# Nanobody mutations at the interface with ParE

The target was the plasmid stabilization system protein ParE from Duganella.

Target sequence: MARIELMPEALDDLDRIVNHLVQSKAVNIPKKIAEIQQAISVLQTSPRIGHAISNDKRELLIGQRRHGYVAVYSYLADIDCVFVLTIQSQRQQR

Starting nanobody, numbered sequentially along the chain: QVQLQESGGGLVQAGGSLRLSCAASGSSISGKDMDWDRQAPGKQRELVATIDVQGITNYADSVKGRFTISRDNAKNTVYLQMNSLKPEDTAVYYCNALDLQSPEGDKEYWGQGTQVTVSS

All structures and effects described here come from structure prediction, and real binding may differ.

## Binder positions 33 to 35 and 98

The first design combined D35E in CDR1 with L98P in CDR3 and was inferior by the score to the starting nanobody, which remained the current lead. Binder D35 had formed salt bridges with target R66 and R91, while binder L98 had rested against target H67 and R91. The mutant could not be placed reliably on the target. Glutamate lengthens the acidic side chain and proline restricts the backbone, but their effects could not be separated.

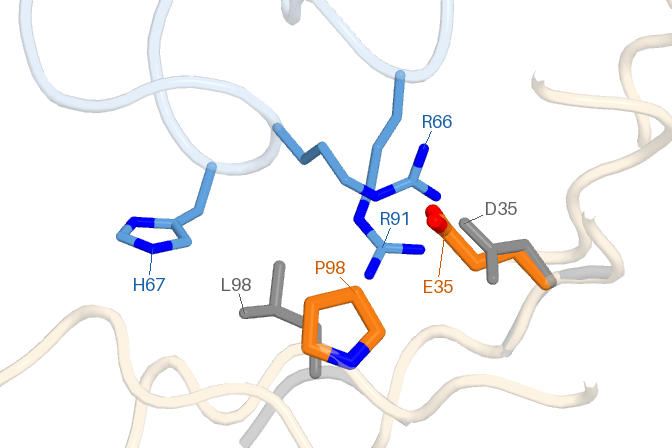
D35E and L98P overlaid on the earlier pose, with old side chains in gray, new ones in orange, and target R66, H67 and R91 in blue. Each close-up shows one of several predicted models, with close polar atoms joined by dashes; the text follows the consensus of the predictions, so the two can differ.

D35V alone left predicted binding about the same and was not kept. Valine only grazed target R66 and R91, and binder E108 and N96 also lost their polar contacts at this site. However, binder D33 gained a salt bridge to target R91, and binder L47 met target R66. These new contacts may have offset the losses.

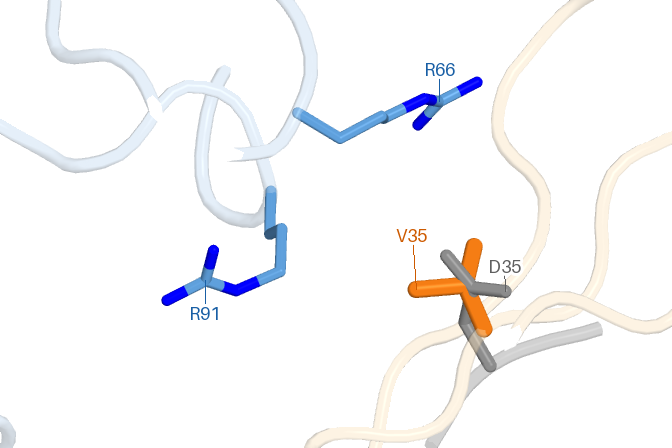
D35V with target R66 and R91.

With D33Y and L98Q, the nanobody was expected to be a weaker binder. In the current lead, D33 lay against target H20 and hydrogen-bonded to it. The mutations put a bulky ring there and a polar amide in place of the leucine beside target H67 and R91. No dependable pose emerged to show which mattered.

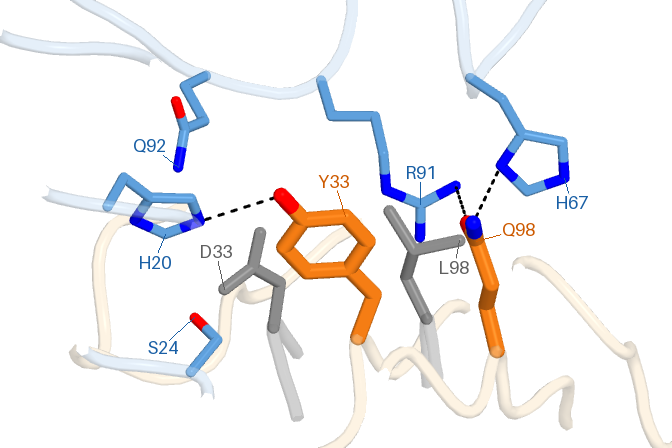
D33Y and L98Q with target H20, S24, H67, R91 and Q92.

The pairing of D33Q with M34W was expected to hurt. It removed the charge beside target H20 and enlarged binder M34, which had hardly reached target R91. The binding mode was again uncertain. Both designs that replaced D33 fell behind, but each carried a second mutation, so a need for aspartate was not established.

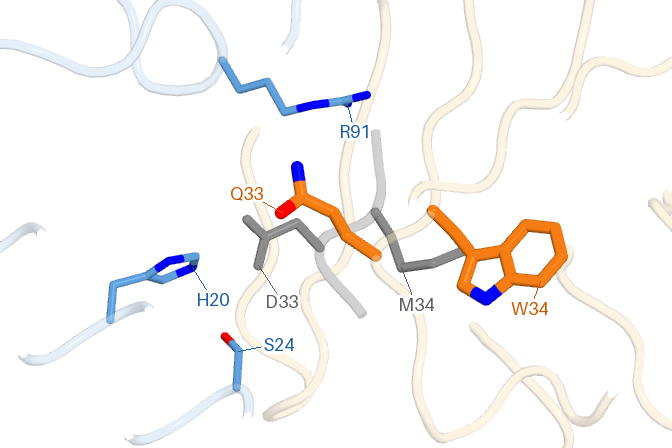
D33Q and M34W with target H20, S24 and R91.

## Along CDR3

Predicted binding was weaker with L100P. Binder L100 had packed against target S24 and A26 and shared a backbone hydrogen bond with target V27. Proline lacks an amide hydrogen and limits backbone geometry, so it may have disrupted that pairing, although the predicted complex was too uncertain to confirm this.

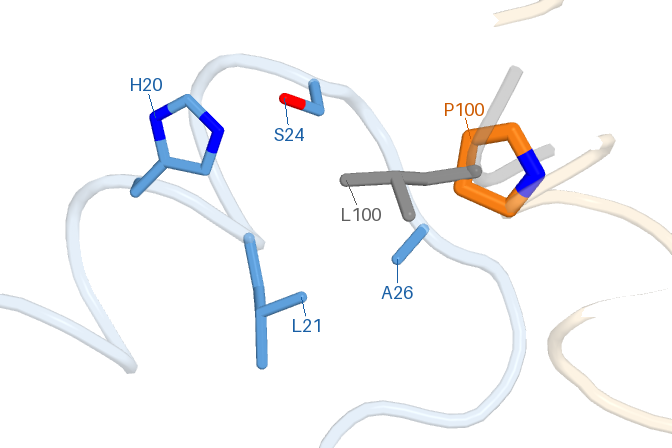
L100P with target H20, L21, S24 and A26.

E108S made no appreciable difference to the score, and the current lead stood. The glutamate had formed salt bridges with target R66 and R91, whereas serine merely brushed target H67. Those bridges appeared dispensable, perhaps because binder D35 and D37 already supplied negative charge to the arginines.

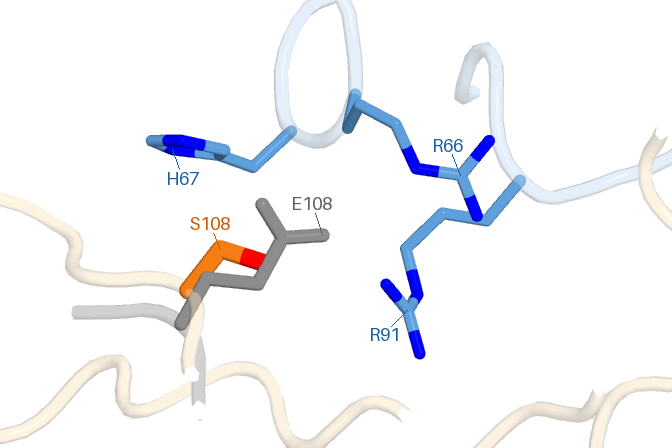
E108S with target R66, H67 and R91.

D106R gave a design that was inferior by the score. Binder D106 had paired with target K32 and lain against target H67. Arginine replaced the lysine's acidic partner with a like charge, making repulsion a plausible cause, though the mutant had no well-defined pose.

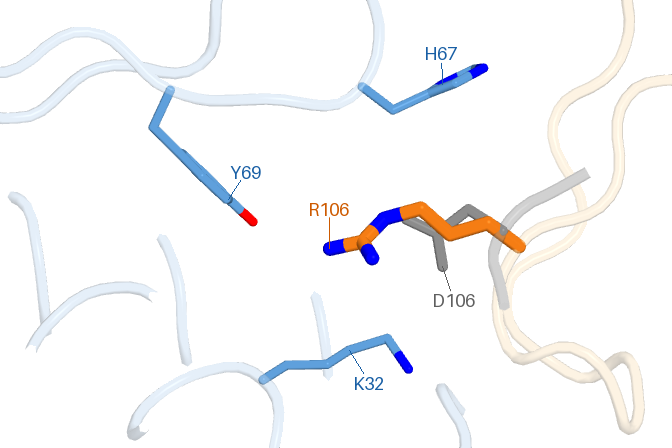
D106R with target K32, H67 and Y69.

## Around target S24

The G31D design was expected to be a much stronger binder and became the current lead. Glycine had scarcely touched target S24, while aspartate packed against both S24 and K25, where a helix gives way to a loop. The added side chain probably filled unused space, and its charge may have suited the lysine, although no salt bridge was seen.

Contacts also shifted farther away. Binder N58 gained hydrogen bonds to the backbone of target R91 and Q93. Target R91 formed a salt bridge with binder D33 and lost its contacts with binder L47, N96 and E108. Some of the gain may therefore have come from a wider adjustment of the interface.

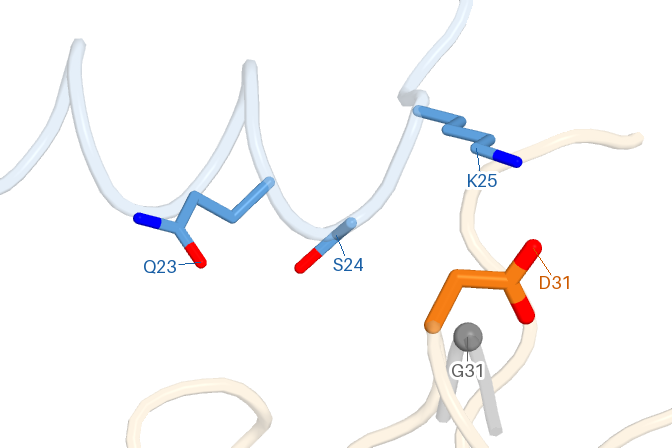
G31D with target Q23, S24 and K25.

Next, L100F was superior by the score and was carried forward alongside G31D. In the preceding lead, the leucine side chain had packed only against target A26. Phenylalanine reached target H20 and S24 as well and preserved the backbone hydrogen bond to target V27. The larger, flat ring seemed to cover this face of the helix more fully.

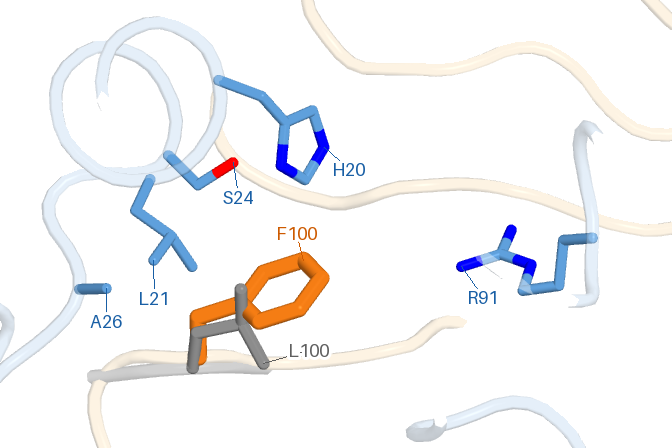
L100F with target H20, L21, S24, A26 and R91.

## Around target R66, H67 and R91

Together, M34S and L98M weakened predicted binding and were dropped. Binder position 34 stayed at the fringe of target R91, and M98 added target R66 to the leucine's contacts with H67 and R91. However, target R91 lost its salt bridge and packing with binder D33 and its hydrogen bond with binder T50. These losses may have outweighed the added contact. Residue 34 usually points into a nanobody's core, so shrinking it could also have loosened CDR1.

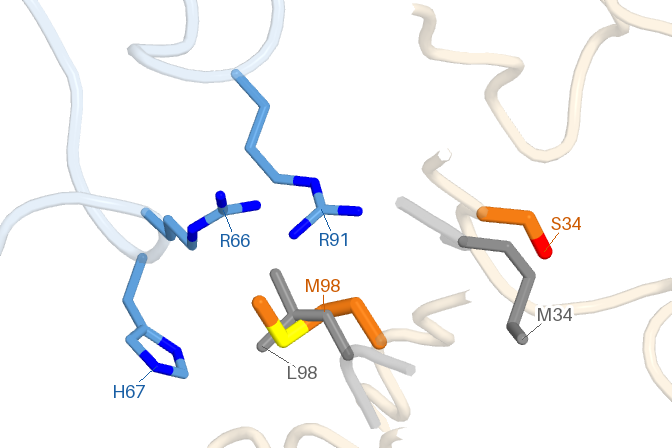
L98M and M34S with target R66, H67 and R91.

The combination of S102A and E108D was expected to help, and this design became the current lead. Binder residue 102 made only marginal contact with target V27 before and after. At position 108, the shorter acid kept the packing and hydrogen bond that glutamate had by then formed with target H67, but moved its salt bridge from target R66 to R91. Binder Q101 regained a hydrogen bond to the backbone of target S24, while binder T50 lost its bond to target R91. The visible changes centered on position 108, but neither mutation was tested alone.

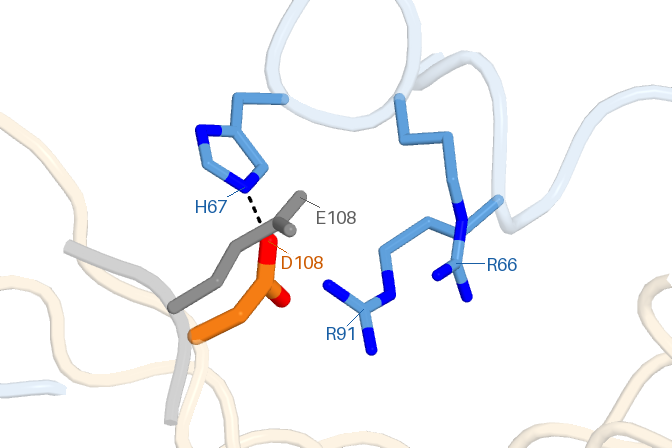
E108D with target R66, H67 and R91.

## CDR3 and neighboring binder positions

Predicted binding was far weaker when I56F in CDR2 was combined with F100E. Binder I56 had made a backbone hydrogen bond to target Q92, which F56 only skimmed. E100 retained contact with target A26 and the backbone bond to V27, but traded the ring's packing on target H20 and S24 for a hydrogen bond to S24. A charged group was probably a poor substitute for the ring, though either mutation could have driven the decline.

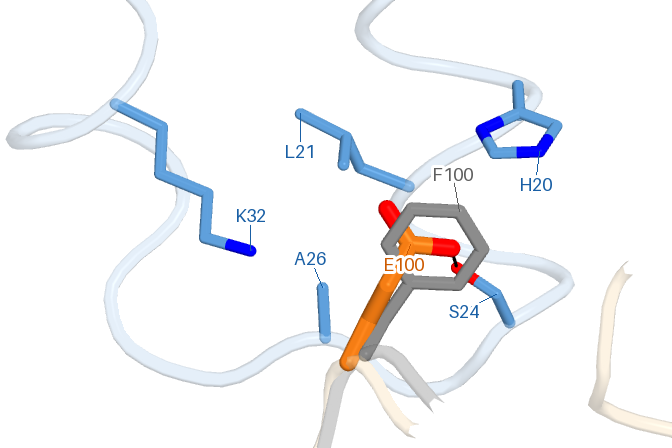
F100E with target H20, L21, S24, A26 and K32.

A102V was expected to hurt. Alanine and valine both lay at the edge of contact with target V27, so the interface offered no explanation. The branched side chain may have been less compatible with the shape of the CDR3 loop.

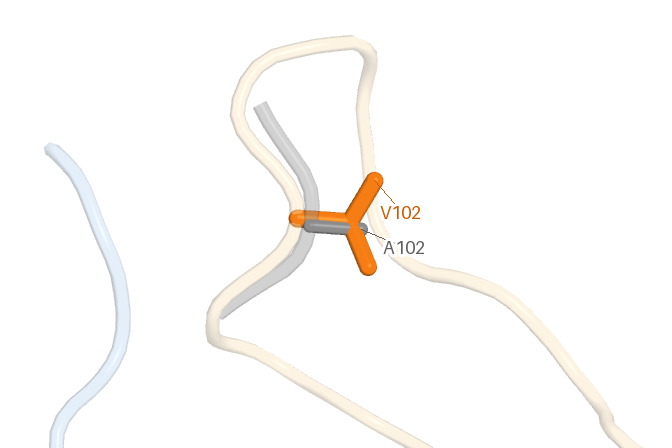
A102V, with no target residue near enough to be drawn.

A design carrying N96W and F100L was inferior to the current lead by the score. Tryptophan replaced a hydrogen bond to target R91 with packing against R66 and R91, while leucine gave up the contacts with target H20 and S24. Binder D31 picked up contact with target K25, but binder L98 lost target R91 and binder D108 lost target H67. The tryptophan may have crowded its neighbors, although the smaller residue at position 100 could also have accounted for the result.

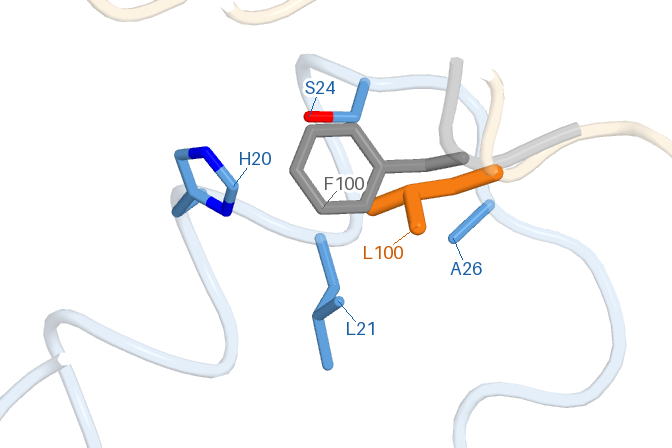
F100L with target H20, L21, S24 and A26.

With D106E, predicted binding was essentially unchanged, and the mutation was not adopted. Glutamate maintained the salt bridge to target K32 and the packing against target H67. Binder F100 gained contact with target L21, while binder Q101 lost its bond to the backbone of target S24. Together with D106R, this suggested that charge mattered more here than exact length.

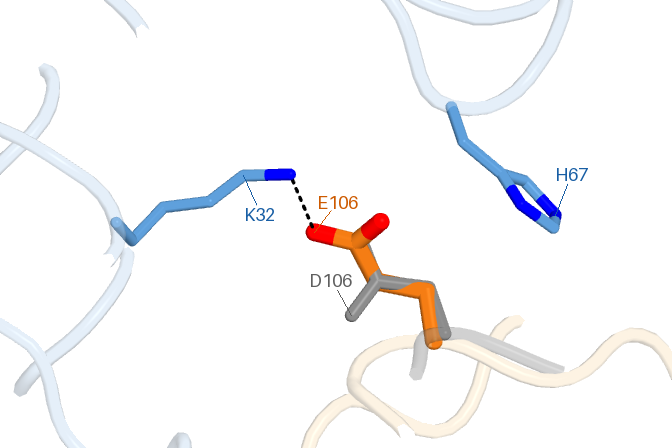
D106E with target K32 and H67.

On its own, F100L gave a design expected to be a weaker binder. Leucine held on to target S24 and A26 and kept the backbone bond to V27, but did not reach target H20. That contact also distinguished phenylalanine from leucine in the earlier comparisons, making it a likely source of the ring's advantage.

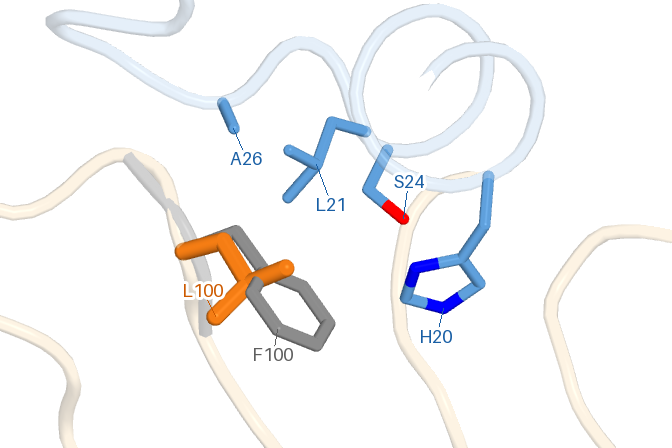
F100L with target H20, L21, S24 and A26.

## The interface as a whole

The best design carried G31D, L100F, S102A and E108D. It was far superior to the starting nanobody by the score, and its interface was predicted with confidence.

Final sequence: QVQLQESGGGLVQAGGSLRLSCAASGSSISDKDMDWDRQAPGKQRELVATIDVQGITNYADSVKGRFTISRDNAKNTVYLQMNSLKPEDTAVYYCNALDFQAPEGDKDYWGQGTQVTVSS

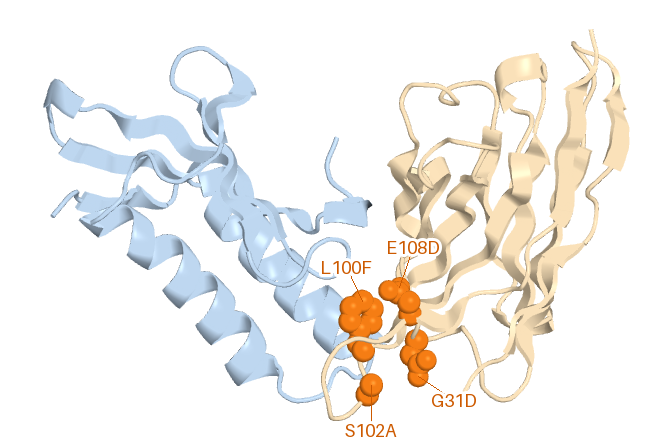
The final complex, with the target in pale blue, the binder in pale orange, and side chains that differ from the start as orange spheres.

The predictions favored close coverage of the target helix and loop from H20 to V27. The clearest preferences were aspartate over glycine at binder position 31, against target S24, and phenylalanine at position 100, spanning target H20, S24 and A26 while its backbone paired with V27. Binder D33, D52, V53 and Q54 also lined this helix, and binder I56 and N58 hydrogen-bonded to the target segment from R91 to Q93, though none was tested alone.

The target's basic residues were matched by binder acids. Either aspartate or glutamate at position 106 suited target K32, while binder D35, D37 and D108 met target R66 and R91, beside the packing of binder L98. Not every salt bridge was required, since the acid at either 35 or 108 could be removed from the starting nanobody with little predicted effect.

The predictions argued against proline or leucine in place of binder F100, arginine at 106 and valine at 102. Glutamate at 100 and replacements at 33, 34, 56, 96 and 98 also warranted caution, although they were disfavored only as parts of double mutants.